The starting design was a 126-residue nanobody that the model could not place with any confidence on its target, a carph-isopro domain-containing protein from the Rhizobium/Agrobacterium group.

Target sequence, possibly a single domain of the protein: MNMITEIETVDDIVSVLGGNASMARVICKGPSAVSEMKRRDSIPVEYWPAIVAECATLGRDDITLEAIATVMANAAMRRRGGREKLRHDVFRETAQEGV

Starting nanobody: QVQLVESGGGLVQAGGSLRLSCAASGNLFDYNRYGWYRQTPGSQRELVATISYFAGRPAGNTNYVDSVKGRFTISGDNAKNTVYLQMSSLKPEDTAVYYCNLFDFNVYTREKYNYWGQGTQVTVSS

Co-folded model of the target and the binder:
């Protein structure tokens, strides 16, 4: 149940909660809604408080509203990257921007 | 401080019905998960049913242990901070002390408390 140390995706959150059926119970939806959330890598914000609370009952106090927001933000970034954006940063030398 | 007071237990014939009540007193945070548990001597407490609220509204599904599905119904009156367990088609194996549990949680500060009632005896004779 708490084998996942870091959460990066909606799948990870569902795994912490014990799978699709458990997640469905936590958010008061059918299993198909959970499958759709996993497929979309997105959880509607109205369900986040219940997820945080259930994770706390499982000893996962680290899964906060902020942690879920980070998962959602990273998922959104990956969707942008999935549109095949090649980034070649030859003009930006991050390590030499000191000062 | 929160206190839980159970009521409604008693002796009933097999096939009969009982309704347990659990009233919470005191100031609650925004997330409240109520549970009914039962215990027989020499055994661990078994979760029977749960119901949750966030900001006074239902949050999540009601959940039941398989052995009571279709026979027991958990419900709540959030205005009274009270939950109920309607028990129907009672069987001798439902005989136990029934406990109300409240998990009270602040999702913003992550402050959490667990409260237990004193228990109420349910006895189902054959």

Every structure and binding outcome here was predicted from a modeled interface, and none was measured. Residues are numbered sequentially along each chain, without an antibody scheme.

Round 1 made Arg110→Gln in the binder's CDR3, and predicted binding improved. The nanobody now took a defined pose, with Gln110 hydrogen-bonding to the backbone of target Asp61 and resting against target Thr64. A shorter, neutral amide may have suited this loop better than arginine did. The variant became the working design.

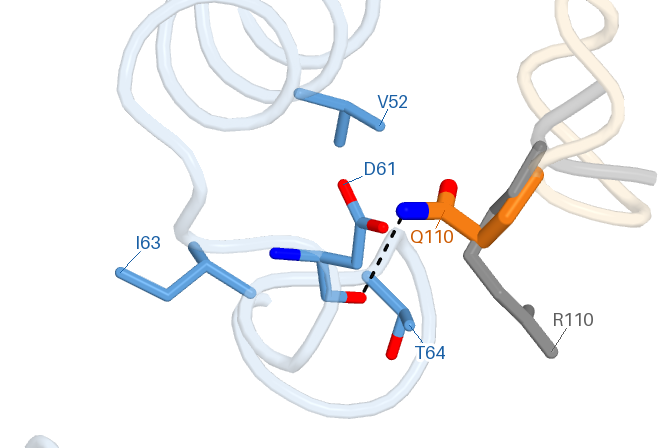
Arg110→Gln near target Asp61 and Thr64, with the old side chain in gray, the new one in orange and target residues in blue. Dashes in these pictures mark polar contacts in a single prediction; some don't hold up in repeat predictions, and the text doesn't count them.

Round 2 tried Phe103→Trp in CDR3, which scored below the working design. Phe103 had lain against Thr57 on a target helix, whereas the variant could not be placed reliably. The larger indole may have fitted that spot poorly.

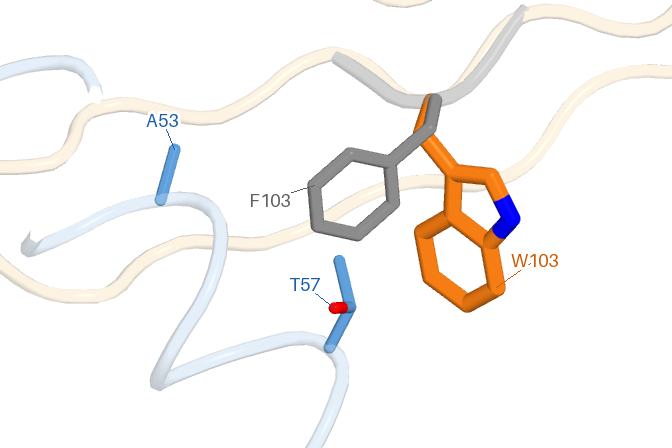
Phe103→Trp laid onto the earlier design's pose, beside target Ala53 and Thr57.

With Phe103→Trp + Tyr108→Thr in round 3, predicted binding was weaker. These CDR3 rings had touched target Thr57 and Leu65, respectively, and no dependable pose remained without them. Since Trp103 alone had already hurt, the threonine's share was unclear.

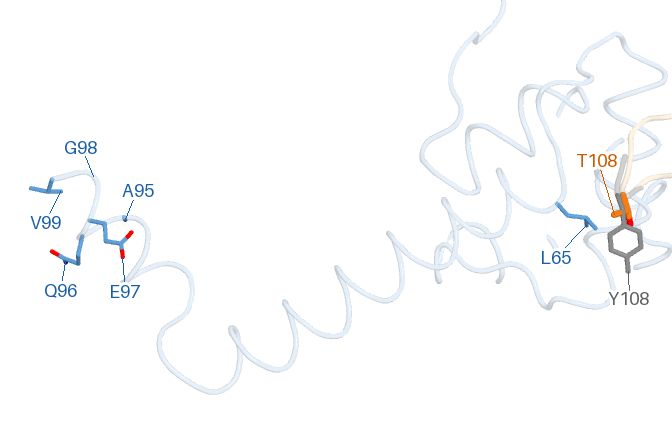
Tyr108→Thr with target Leu65 and the stretch from Ala95 to Val99.

Round 4 put Tyr31→Arg into CDR1 and scored far below the working design. The tyrosine had covered Ala53 on the target helix, while the arginine variant found no settled position. In this setting, a flexible, charged side chain was probably a poor substitute for a ring lying over a methyl group.

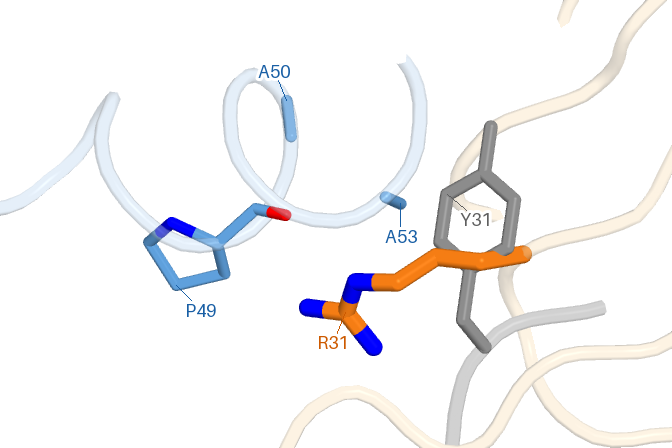
Tyr31→Arg beside target Pro49, Ala50 and Ala53.

Val107→Trp, in round 5, greatly reduced predicted binding. This CDR3 valine had sat against target Pro49, and with tryptophan the placement became uncertain. The contact likely had room for a compact hydrophobic group but not for an indole.

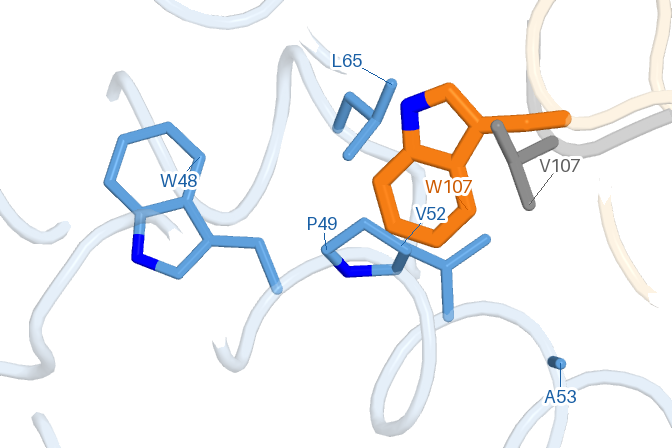
Val107→Trp laid onto the earlier design's pose, among target Trp48, Pro49, Val52 and Leu65.

Round 6 combined Tyr31→Arg + Phe103→Trp, and predicted binding was much weaker. The original rings had met target Ala53 and Thr57, but the double variant had no trustworthy pose. Neither substitution compensated for the other.

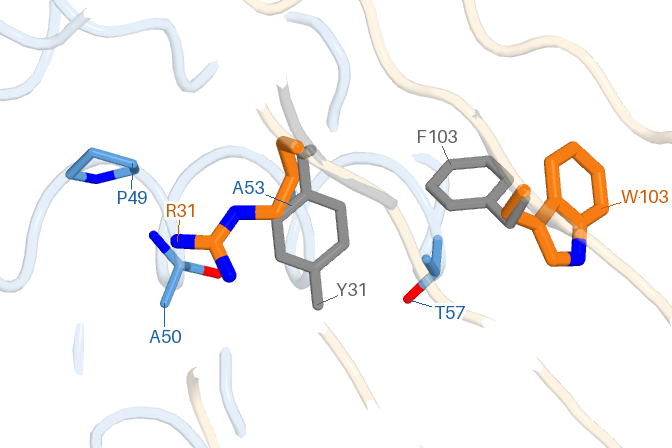
Tyr31→Arg + Phe103→Trp laid onto the earlier design's pose, with target Pro49, Ala50, Ala53 and Thr57.

In round 7, Tyr108→His left predicted binding essentially unchanged. Tyrosine had packed against target Leu65, which histidine only grazed. A smaller ring seemed adequate at this CDR3 position, but it brought no gain, so Tyr108 stayed.

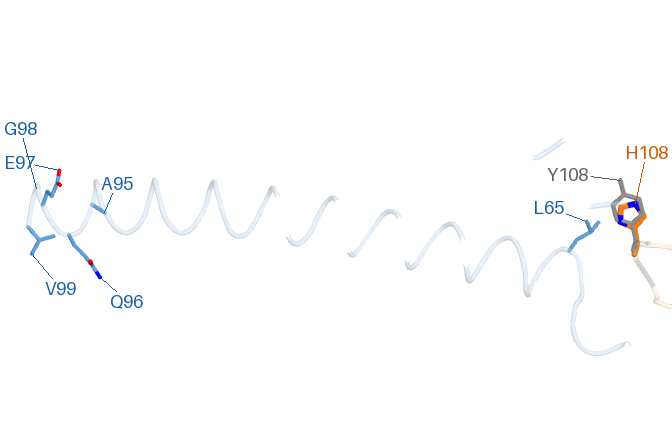
Tyr108→His near target Leu65 and residues Ala95 to Val99.

Phe103→Leu scored below the working design in round 8. The ring's contact with target Thr57 gave way to an ill-defined complex. With both a larger aromatic and a smaller aliphatic residue doing worse, phenylalanine's size and flat shape appeared to matter beyond hydrophobicity alone.

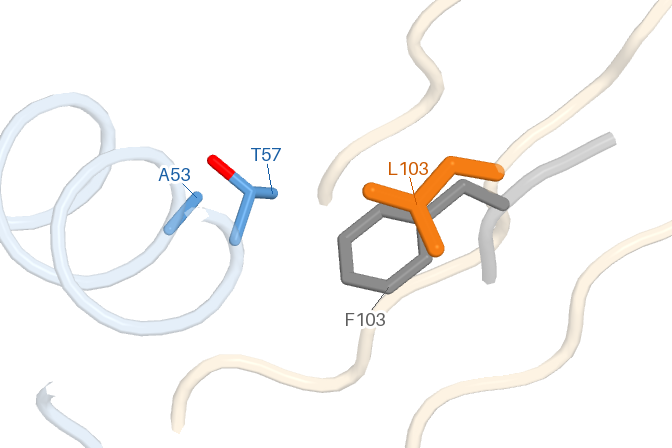
Phe103→Leu beside target Ala53 and Thr57.

Round 9 introduced Phe105→Trp in CDR3, and predicted binding was sharply reduced. Phe105 had spanned target Val52, Ala53 and Ala56, a nonpolar patch on one helix face, and the variant lacked a reliable pose. Such short side chains let a ring approach the helix closely, which may have left little room for extra bulk.

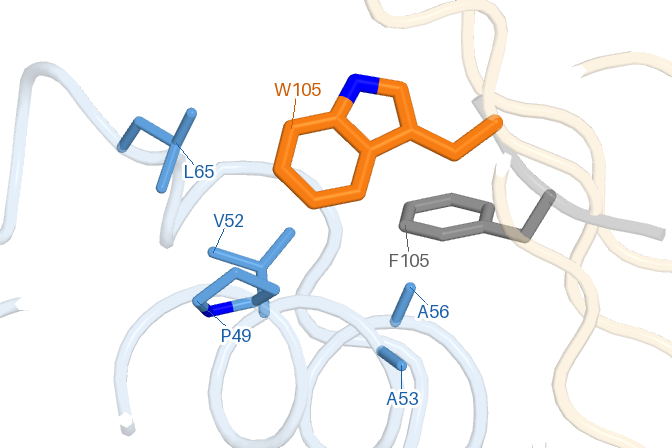
Phe105→Trp with target Val52, Ala53 and Ala56.

Round 10 paired Asn32→Ser + Phe103→Trp and gave weaker predicted binding. Asn32 in CDR1 had made no lasting contact with the target, while Phe103 had met target Thr57. The variant could not be positioned with confidence, much like Trp103 alone, so the serine offered no evident rescue.

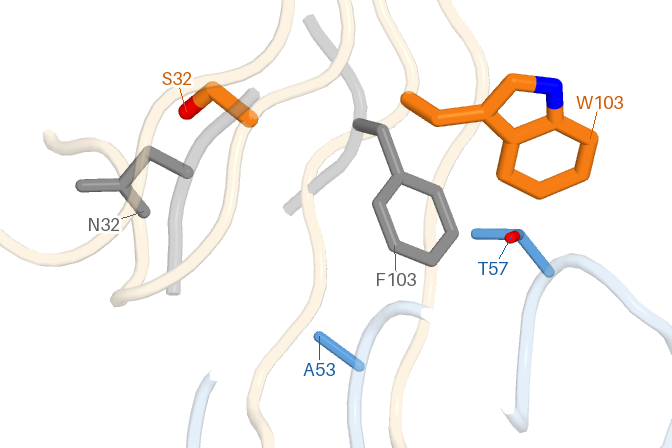
Asn32→Ser + Phe103→Trp with target Ala53 and Thr57.

Predicted binding was reduced by Tyr31→His in round 11. Tyrosine had rested on target Ala53, and histidine left the pose unresolved. The smaller, more polar ring may have covered the alanine less well.

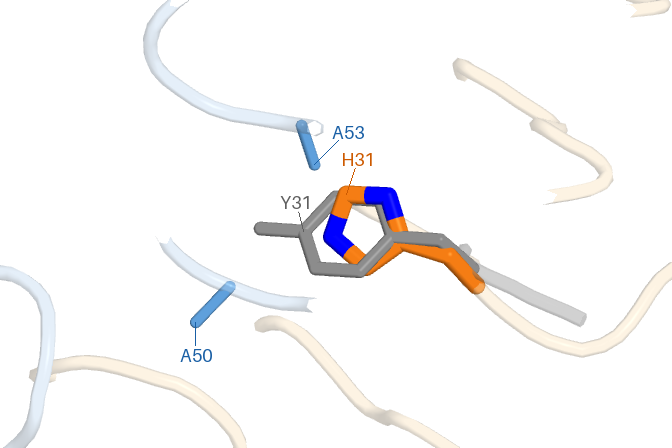
Tyr31→His laid onto the earlier design's pose, near target Ala50 and Ala53.

Round 12 made Lys112→Asn in CDR3, which scored below the working design. Lys112 had formed a salt bridge with target Asp61, and the variant had no clear placement. Asparagine is shorter and uncharged, so loss of that ion pair was a plausible cause.

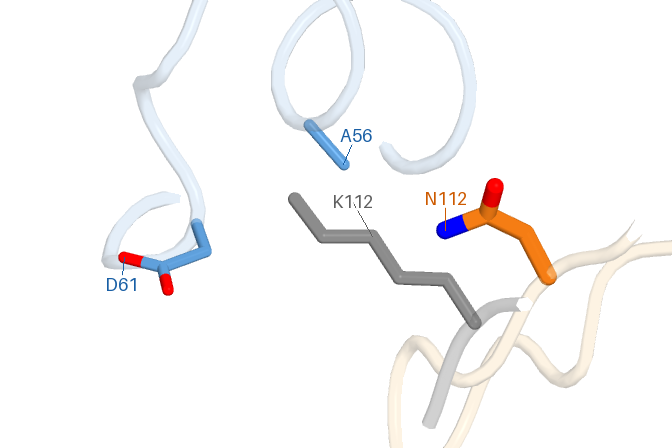
Lys112→Asn beside target Ala56 and Asp61.

With Gln110→Gly in round 13, predicted binding weakened. Glycine removed the side chain that had reached the backbone of target Asp61 and leaned on target Thr64, and the pose was again uncertain. This suggested that glutamine contributed something of its own, beyond the removal of arginine.

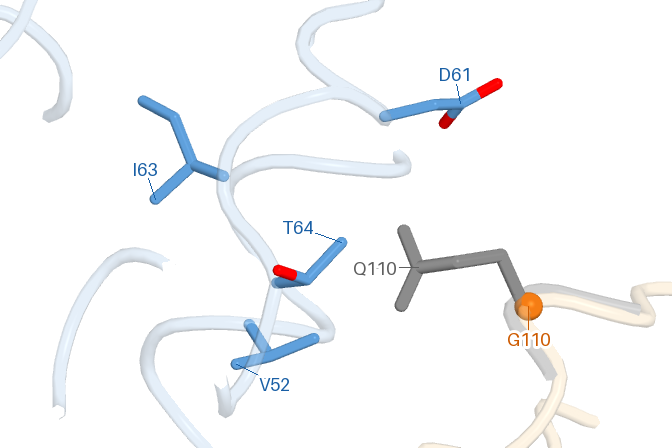
Gln110→Gly near target Asp61, Ile63 and Thr64.

Round 14 tried Phe54→Tyr in CDR2, and predicted binding was reduced. Phe54 had touched target Pro49, whereas the tyrosine variant did not dock convincingly. The added hydroxyl may have been costly to bury against a nonpolar surface.

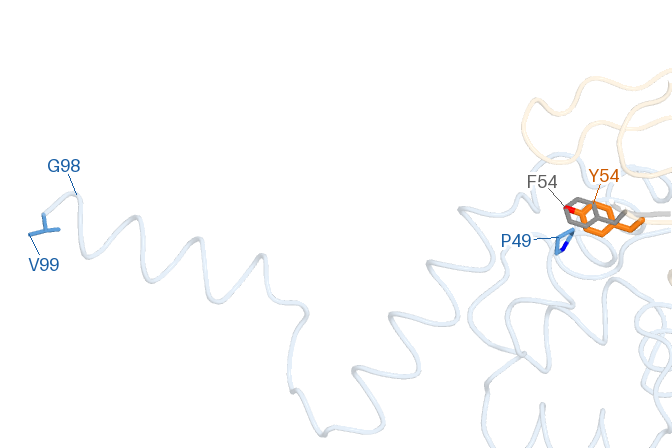
Phe54→Tyr with target Pro49, Gly98 and Val99.

Tyr108→Ser, in round 15, scored far below the working design. The ring that had met target Leu65 was gone, and so was any dependable pose. Given that histidine had been tolerated, serine was probably too small and polar to shield the leucine.

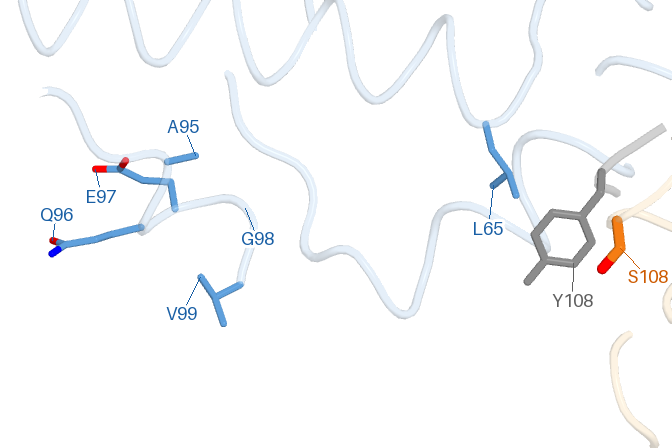
Tyr108→Ser beside target Leu65 and residues Ala95 to Val99.

Round 16 combined Tyr31→Arg + Arg57→Pro, and predicted binding was much stronger. The pose shifted: where Tyr31 had covered target Ala53, Arg31 lay against target Pro49. Binder Phe54 left Pro49 and gained contact with target Ala50 and Ala53, while binder Arg33 reached target Thr57. Position 57, in CDR2, made no persistent target contact as either residue.

Because Arg31 alone had done so poorly on the same background, the proline evidently changed how it was accommodated, though no direct contact explained this. Proline may have stiffened CDR2, or removing one positive charge may have offset adding another. Pro57 was not tried alone, so whether it needed Arg31 remained unknown. Both substitutions entered the working design.

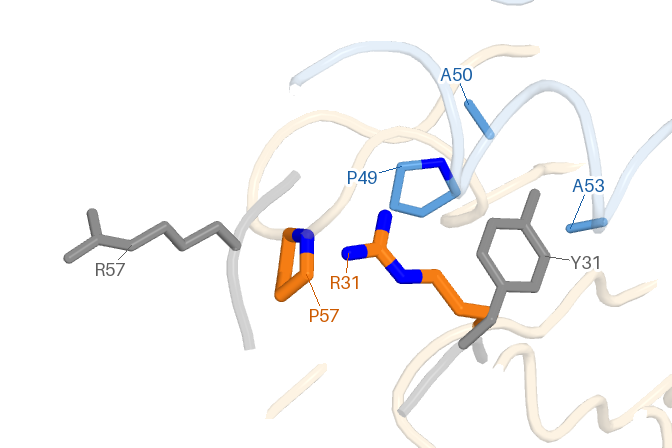
Tyr31→Arg + Arg57→Pro with target Pro49, Ala50 and Ala53.

Round 17 made Phe54→Leu, which scored below this new working design. Phe54 had stretched along target Ala50, Ala53, Glu54 and Thr57, of which leucine kept only Ala53 and Glu54. The hydrogen bond from binder framework residue Asn61 to the backbone of target Arg25 also disappeared. Leucine apparently covered too little of the helix, and Phe54 stayed.

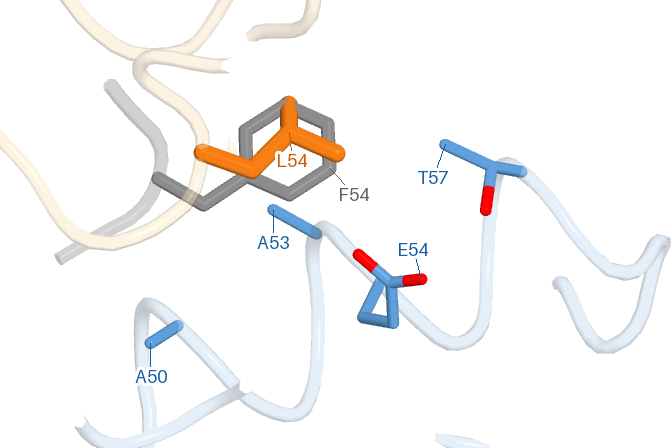
Phe54→Leu beside target Ala50, Ala53, Glu54 and Thr57.

The best design overall came from round 16 and carried Tyr31→Arg + Arg57→Pro + Arg110→Gln. It scored far above the start, although its predicted interface was only moderately confident.

Final nanobody: QVQLVESGGGLVQAGGSLRLSCAASGNLFDRNRYGWYRQTPGSQRELVATISYFAGPPAGNTNYVDSVKGRFTISGDNAKNTVYLQMSSLKPEDTAVYYCNLFDFNVYTQEKYNYWGQGTQVTVSS

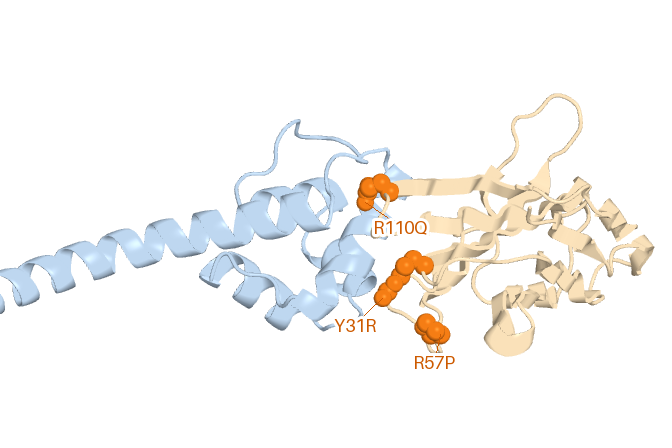
The whole final complex, with the target in pale blue, the binder in pale orange and the side chains that differ from the start as orange spheres.

The predictions favored a binder that laid closely fitted nonpolar side chains along the target helix from Pro49 to Thr57. Binder Phe54, Phe103 and Phe105 carried much of that surface, and every replacement tried for them scored lower. Compact Val107 met target Pro49, Val52 and Leu65, while binder position 108 did best with a ring, tyrosine or histidine, near Leu65.

At the polar edge, the models favored glutamine at binder position 110, for the backbone of target Asp61, and lysine at 112, which paired with that aspartate's charge and hydrogen-bonded to the backbone of target Ala56. Binder Arg31 was favored only alongside Pro57. The predictions argued against tryptophan at binder positions 103, 105 and 107, leucine at 54 or 103, tyrosine at 54, histidine at 31, serine at 108, arginine or glycine at 110, and asparagine at 112.